A phenylalanine on a strand, with a histidine and a methionine nearby, marks the site where this antibody Fv meets a hydrolase from Hymenobacter lapidiphilus. The structures and binding effects described here are computed predictions and may be mistaken.

Target sequence: MTPNRHGNYPCPCCGFYTLETPPDNTFDICPVCFWEDDGVQLGNPTYAGGANMLSLEQARQHFAQHGSCEPGMQPHVRRPLADELPD

Starting Fv: VH: EVKLEESGGGLVQPGGSMKLSCVASGFNFSSSYMNWVRQSPEKGLEWVAEILSKSMGSGTHYAESVKGRFTISRDDSKSSVYLQMNNLRPEDTGIYYCTRGGKLGLGYWGQGTLVTVSA VL: DIVLTQSPASLAVSLGQRATISCRASESVTEEGVSLLNWFQQKPGQPPKLLIYSASNLQSGVPARFSGSGSGTDFSLNIHPMEEDDIAMYFCQQSKNFRPTFGGGTKLEIK

Predicted starting complex, target first:
């Protein structure tokens, strides 16, 4: 997994470079979509009910439609910052 | 392994001040939301304050019962969260837990530090 | 704030039998089909431990004899079969609008 020029790694859900380390069961929460890094859900993208209620596949779809990984998270998310964009 | 260790509790007179500390390890502290929750026999478990992650500007939120008297803060270089408590009242007596926030709510808790506010 | 009312306040259950604890919210804690209602266990001298999140999901490491159900305003925690290790206080907690509140607790004992 390749970081952007700022040393940030892409969130598995939204794709913005919000993570300080590779997503590898870190439990870091993406500030753009609110996805929590759960290695079981990352390795099994259809698995719901880990740290995130929705599966990774479902969360990607929800983000595309509503701007967060899951229902009810919109008040705690934000637009990506300049250093969180791909190169 | 997630570890949260609170300190700074003790006996204080009404109207006094106290600062609690919590040192965290086993997770990326700067990307985490942190909380204080207190517990007393009279009121049970009460959420007290939240501080958002560094990337969210470390914004703060408070329970109405402590707003204006308590201040939550964080030092990401020390993986620490703090609770400055001013103008303490007997009703603030309890065990204060540091918790890591997240989508599981308050899933990781420290052992707690006792605060006793008594004349 | 959303008030959570637990019942009963105290419950004694024989080993091997079923324990059921109820939690009622003063308003719905379900948002877009997701129930923001959790269950915690607290043993003497210990912090609360998360058992169930989002009404029905078992936290990692929690035995399958624990289960949760409900939606909207009415929720239940079920323990079957009851074991000695389950003697504890149990709390429900909601996190709607990121303003958590807790139920008053239920003391669970062996009959």
């Amino acid at each position: 997994m390749t970081p952007n020029r700022h040393g940030n790694y892409p969130c598995p859900c939204c794709g913005f470079y919000t993570l300080e380390t590779p997503p590898d069961n870190t439990f870091d929460i993406c500030p753009v979509c609110f996805w929590e890094d759960d290695g079981v859900q990352l390795g099994n993208p259809t698995y719901a009910g880990g740290a995130n209620m929705l599966s990774l596949e479902q969360a990607r779809q929800h983000f595309a439609q509503h701007g967060s990984c899951e229902p009810g998270m919109q008040p705690h998310v934000r637009r990506p910052l300049a250093d969180e964009l791909p190169d | 392994e997630v570890k949260l260790e609170e300190s700074g509790g003790g006996l204080v007179q009404p109207g006094g001040s106290m600062k609690l500390s919590c040192v965290a390890s086993g997770f990326n502290f700067s990307s985490s939301y942190m909380n204080w929750v207190r517990q007393s026999p009279e009121k049970g478990l009460e959420w007290v304050a939240e501080i958002l992650s560094k990337s969210m500007g470390s914004g703060t939120h408070y329970a109405e019962s402590v707003k204006g008297r308590f201040t939550i803060s964080r030092d990401d270089s020390k993986s620490s969260v703090y609770l400055q408590m001013n103008n303490l009242r007997p009703e603030d007596t309890g065990i204060y837990y540091c918790t890591r926030g997240g989508k599981l709510g308050l899933g990781y808790w420290g052992q707690g530090t006792l605060v006793t506010v008594s004349a | 704030d959303i008030v959570l009312t637990q019942s009963p306040a105290s419950l004694a259950v024989s080993l091997g039998q079923r324990a059921t604890i109820s939690c009622r919210a003063s308003e719905s804690v379900t948002e877009e089909g997701v129930s923001l209602l959790n269950w915690f266990q607290q043993k003497p001298g210990q912090p609360p431990k998360l058992l169930i999140y989002s009404a029905s999901n078992l936290q990692s490491g929690v035995p399958a004899r624990f289960s949760g159900s409900g939606s909207g305003t009415d929720f239940s925690l079920n323990i079957h079969p009851m074991e000695e290790d389950d003697i504890a206080m149990y709390f429900c907690q909601q996190s709607k609008n990121f303003r958590p509140t807790f139920g008053g607790g239920t003391k669970l004992e062996i009959k």

Residues marked HC or LC belong to the antibody's heavy or light chain, and all others belong to the target. Numbering is sequential along each chain. Each variant is compared with the parent sequence, the best design up to that point.

HC Y33F removes the hydroxyl from a CDR-H1 tyrosine that lies against Phe34 and hydrogen-bonds to the His76 backbone. The mutation is predicted to be harmful. No reliable pose emerges, so the missing hydrogen bond is only a plausible cause.

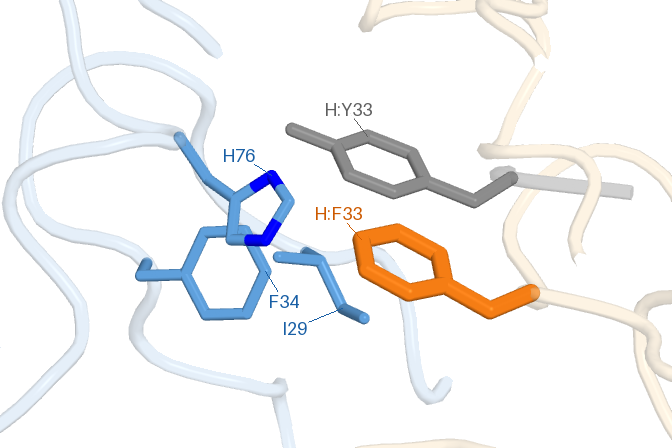
HC Y33F near target Ile29, Phe34 and His76, with the old side chain gray, the new one orange and the target blue. In every panel, a dashed line is a polar contact in that particular model; the discussion ignores those that don't recur across predictions.

HC L104K puts a charge on a CDR-H3 position whose leucine only grazes Gly50 and Ala51. Predicted affinity is essentially unchanged. The lysine hydrogen-bonds to the Gly50 backbone and touches Ala51, with no evident net benefit, so the leucine stays.

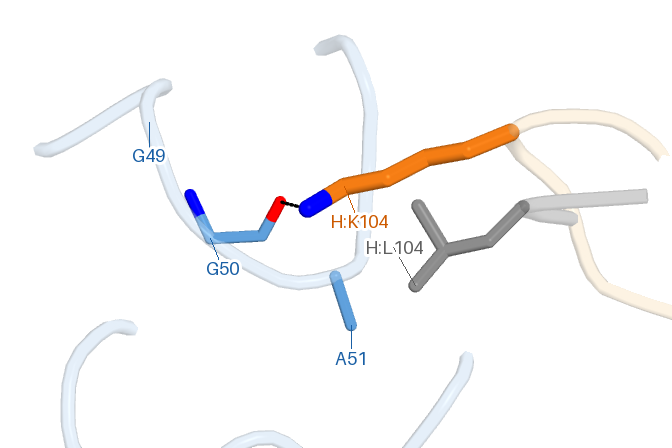
HC L104K beside target Gly49, Gly50 and Ala51.

HC Y33N replaces the tyrosine that contacts Phe34 and the His76 backbone with a small amide. This variant scores below the parent sequence. Its pose is uncertain, but asparagine probably lacks both the reach for that hydrogen bond and the surface to cover Phe34.

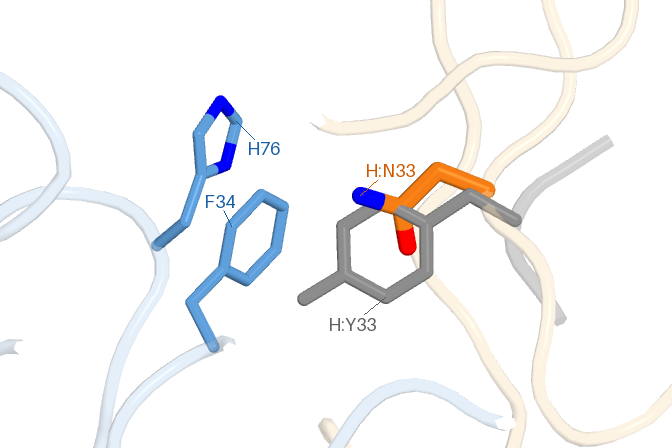
HC Y33N with target Phe34 and His76.

HC S30G and HC M56L come together, changing a CDR-H1 serine with no lasting target contact and a CDR-H2 methionine resting on Pro31 and Arg78. The pair is predicted to be harmless, and is not retained. The glycine makes no stable contact either, while leucine keeps the methionine's partners.

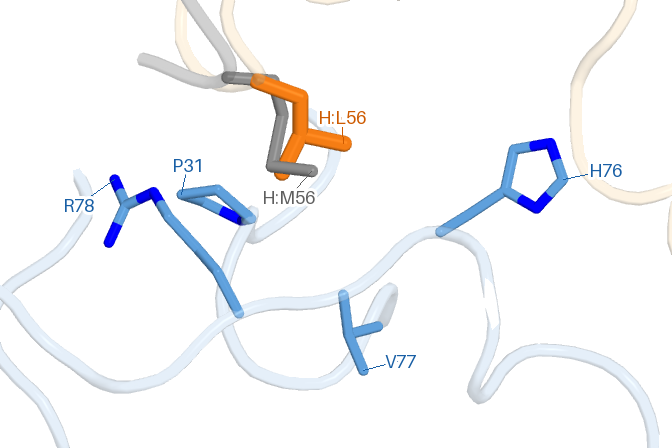
HC M56L among target Pro31, His76, Val77 and Arg78.

LC S54E lengthens and charges a CDR-L2 serine that sits against Met53. The result is a predicted loss. The complex cannot be modelled with confidence, though a carboxylate would plausibly be a poor neighbor for a nonpolar methionine.

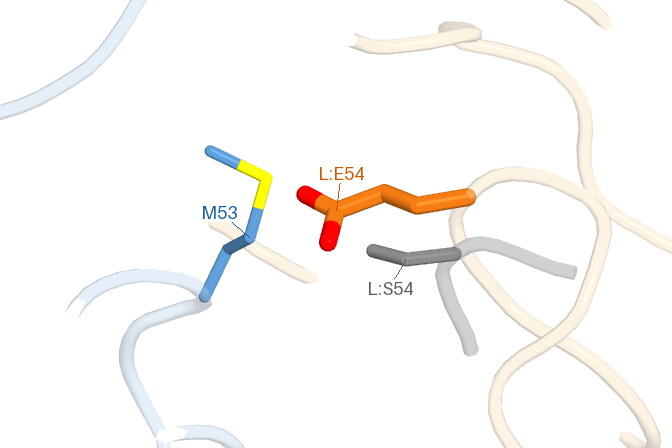
LC S54E next to target Met53.

HC K103P removes a CDR-H3 lysine that touches Phe34, hydrogen-bonds to Asn52 and forms a salt bridge with Glu70. Predicted affinity increases sharply, and the variant becomes the parent sequence. Proline nestles against Phe34, Glu36 and Asn52. Elsewhere, HC Phe27 meets target Phe27, HC Glu50 meets His76 and HC Leu104 meets Asn52, while LC Tyr53 loses its hydrogen bond to the Gly49 backbone and LC Phe98 leaves Phe34. Proline may stiffen the loop into a closer fit that outweighs the lost salt bridge.

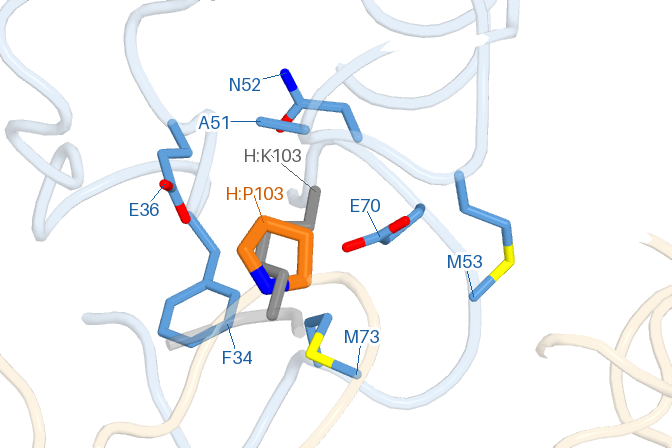
HC K103P amid target Phe34, Glu36, Ala51, Asn52, Met53, Glu70 and Met73.

HC S55G is paired with LC F98N. The CDR-H2 serine touches Pro31 and hydrogen-bonds through its backbone to Arg78, and the CDR-L3 phenylalanine lies on Pro75 and His76. The variant is predicted to bind more tightly, and both mutations carry forward. Glycine gives up Pro31 but keeps the backbone bond. Asparagine stays on Pro75 and hydrogen-bonds to His76, which loses its contact with HC Glu50. Either added backbone freedom or a polar partner for the histidine could be responsible.

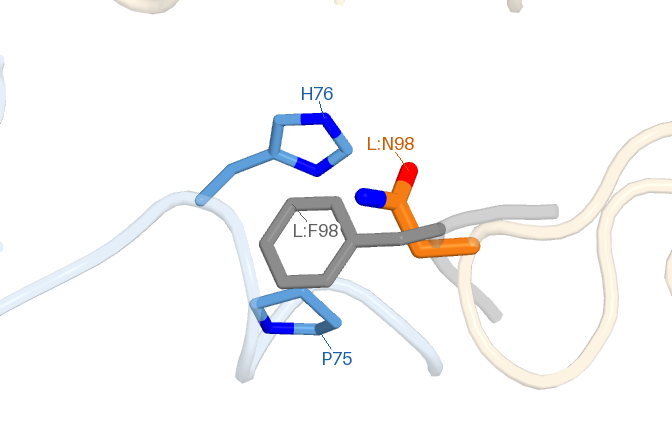
LC F98N against target Pro75 and His76.

HC M56L now comes alone, where the methionine spans Pro31, His76, Val77 and Arg78. Predicted affinity decreases. Leucine loses Pro31 while holding the others, which suggests that this broader patch needs methionine's longer, flexible chain. In the earlier, neutral pairing, leucine still reached Pro31.

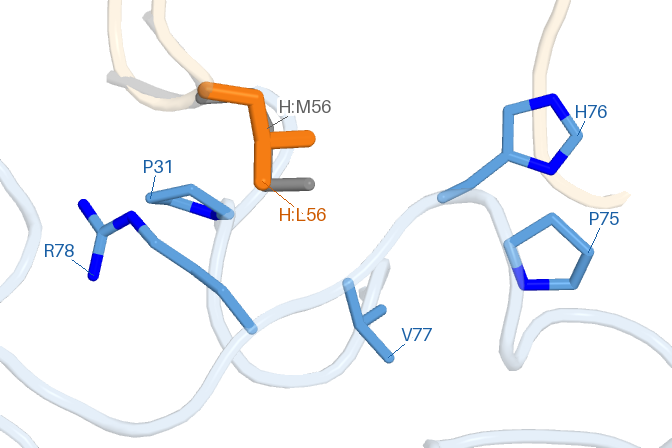
HC M56L with target Pro31, Pro75, His76, Val77 and Arg78.

HC Y33F returns in a parent sequence whose tyrosine contacts Ile29, Phe34 and His76 and bonds to the His76 backbone. The predicted loss is large. Phenylalanine remains on Phe34 and His76 but has neither the hydrogen bond nor the Ile29 contact, so the hydroxyl appears to position the ring as well as anchor it.

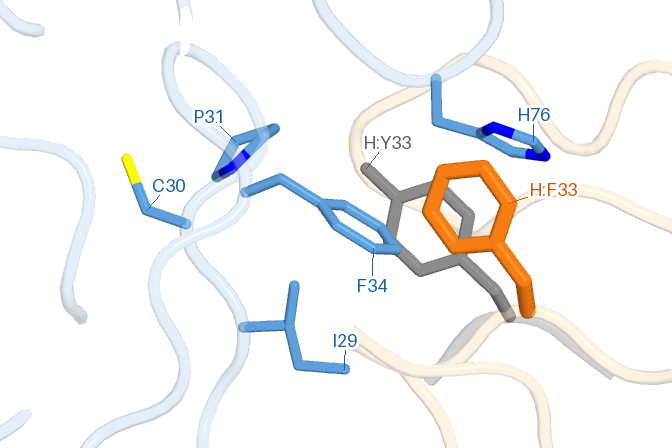
HC Y33F among target Ile29, Cys30, Pro31, Phe34 and His76.

HC S31Y joins HC Y33F, altering that same tyrosine and a CDR-H1 serine that touches Asp28 and hydrogen-bonds to the Ile29 backbone. Together they are predicted to be harmful. HC Tyr31 bonds to the backbones of Thr18 and Glu20 and lies against Leu19, Glu20 and Asp28. However, the bonds to the Ile29 and His76 backbones disappear, as does the one between HC Asn28 and Asp28. The loss is milder than with HC Y33F alone, so the new contacts may partly compensate.

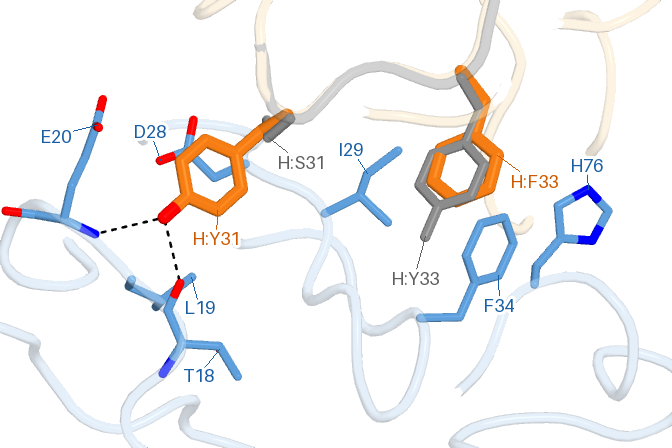
HC S31Y and HC Y33F with target Thr18, Leu19, Glu20, Asp28, Ile29, Phe34 and His76.

LC V34Y enlarges a CDR-L1 valine that contacts Met53 and Pro71. It scores above the parent sequence and takes its place. The tyrosine keeps Pro71 and trades Met53 for Leu54, while LC Ser54 regains contact with Met53. A broad ring probably covers this nonpolar surface better than valine can.

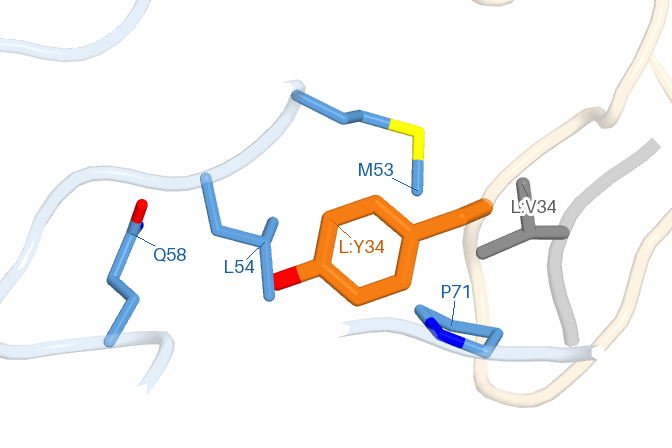
LC V34Y near target Met53, Leu54, Gln58 and Pro71.

In this new background, HC Y33F again changes the tyrosine that touches Ile29 and Phe34 and bonds to the His76 backbone. The variant is predicted to bind far more weakly. Only the packing on Phe34 and His76 survives, which again points to the hydroxyl.

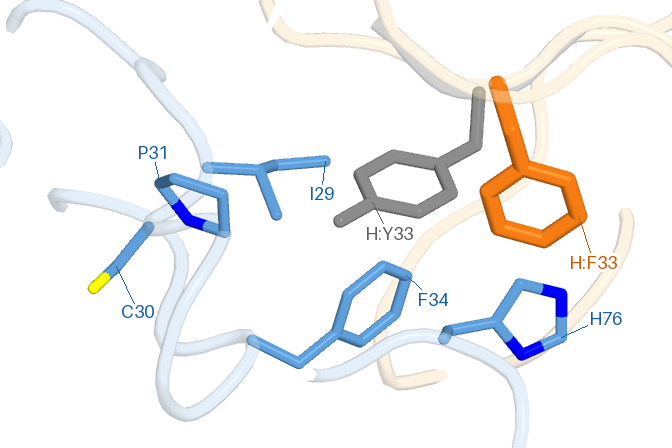
HC Y33F beside target Ile29, Cys30, Pro31, Phe34 and His76.

HC L104K now replaces a leucine seated on Ala51, Asn52 and Met53. It scores below the parent sequence. Lysine bonds to the Gly50 backbone as before and touches Ala51 and Asn52, but misses Met53. The swap likely costs more here because the leucine, once peripheral, has hydrophobic packing to lose.

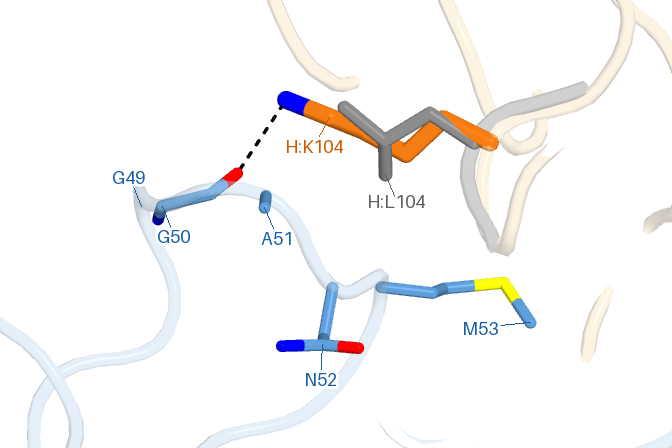
HC L104K with target Gly49, Gly50, Ala51, Asn52 and Met53.

HC M56L is tested with LC Tyr34 in place, the methionine still covering Pro31, His76, Val77 and Arg78. A predicted loss follows. Leucine again falls short of Pro31, consistent with a need for length.

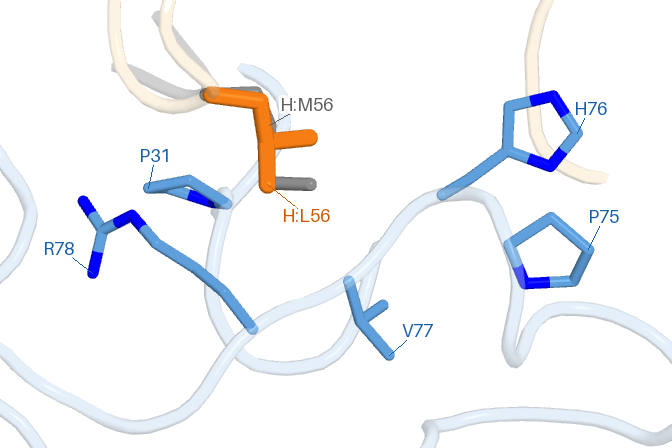
HC M56L near target Pro31, Pro75, His76, Val77 and Arg78.

HC N28T changes a CDR-H1 asparagine that touches and hydrogen-bonds to Asp28. The mutation is predicted to be harmless but brings no gain, so the asparagine remains. Threonine reproduces both interactions, suggesting that either small hydrogen-bond donor suits this carboxylate.

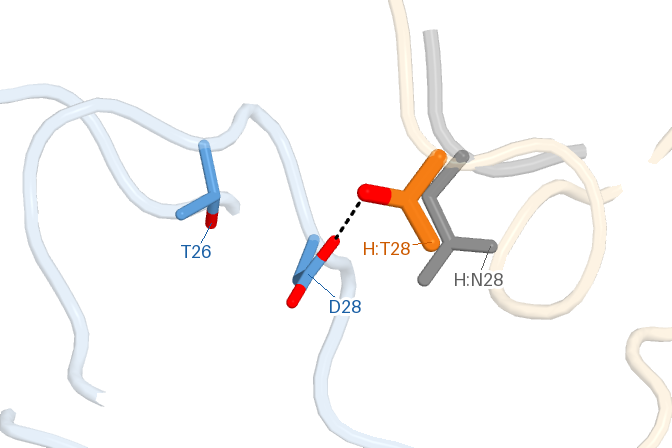
HC N28T beside target Thr26 and Asp28.

HC G55V adds a branched side chain to the glycine whose backbone bonds to Arg78. Predicted affinity decreases. Valine keeps that bond and adds contact with Pro31, as serine once did, so the contacts do not explain the loss. The loop may prefer a backbone shape that glycine adopts more easily.

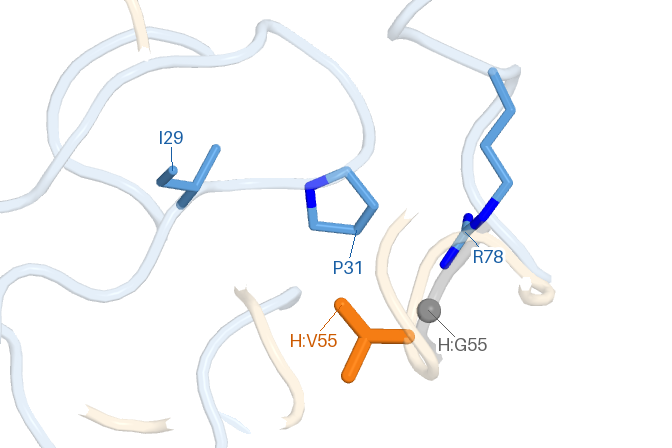
HC G55V with target Ile29, Pro31 and Arg78.

HC Y33F is combined with LC N98P, changing the tyrosine on Ile29, Phe34 and His76 and the asparagine on Pro75 and His76. This variant scores far below the parent sequence. Phenylalanine again loses Ile29 and the His76 backbone bond, and the proline holds no stable contact. HC Y33F alone already gives a large predicted loss, so the proline's share is unclear.

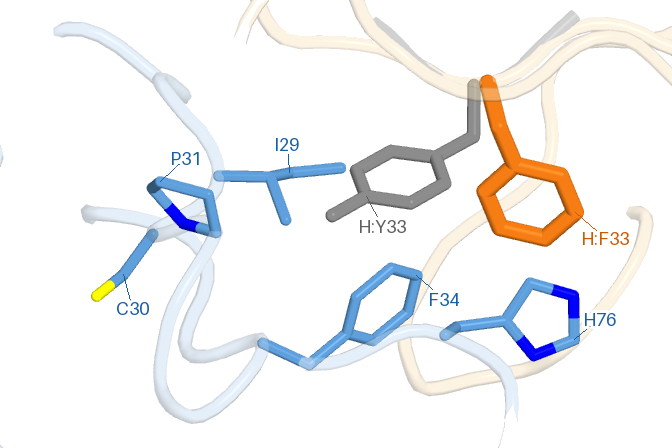
HC Y33F among target Ile29, Cys30, Pro31, Phe34 and His76.

The best design carries HC S55G, HC K103P, LC V34Y and LC F98N. It is predicted to bind much more tightly than the starting Fv, with a confidently modelled interface.

Final Fv: VH: EVKLEESGGGLVQPGGSMKLSCVASGFNFSSSYMNWVRQSPEKGLEWVAEILSKGMGSGTHYAESVKGRFTISRDDSKSSVYLQMNNLRPEDTGIYYCTRGGPLGLGYWGQGTLVTVSA VL: DIVLTQSPASLAVSLGQRATISCRASESVTEEGYSLLNWFQQKPGQPPKLLIYSASNLQSGVPARFSGSGSGTDFSLNIHPMEEDDIAMYFCQQSKNNRPTFGGGTKLEIK

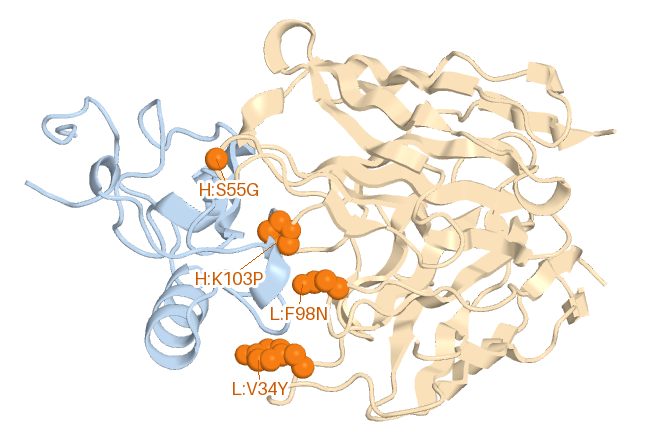
The final complex, with the target pale blue, the binder pale orange and side chains that differ from the start as orange spheres.

The predictions favor a binder centered on Phe34 and His76, with tyrosine at HC 33 to cover the former and bond to the backbone of the latter, and proline at HC 103 against Phe34, Glu36 and Asn52. Around that center they favor nonpolar coverage: methionine at HC 56 reaching from Pro31 to Arg78, leucine at HC 104 on Met53, and tyrosine at LC 34 over Leu54 and Pro71. Glycine at HC 55 and asparagine at LC 98 are favored as a pair, and HC 28 accepts asparagine or threonine opposite Asp28.

The final model also keeps the HC Ser31 bond to the Ile29 backbone, and HC Arg100 bonding to the target's Phe27 backbone and pairing with Glu36. Hydrogen bonds join HC Glu50 to His76, LC Glu31 to the Gly72 backbone and LC Glu32 to His62, though none of these is tested alone.

Above all, the predictions argue against losing the HC Tyr33 hydroxyl. They also disfavor valine at HC 55, glutamate at LC 54 and, once the surrounding loops pack closely, leucine at HC 56 or lysine at HC 104.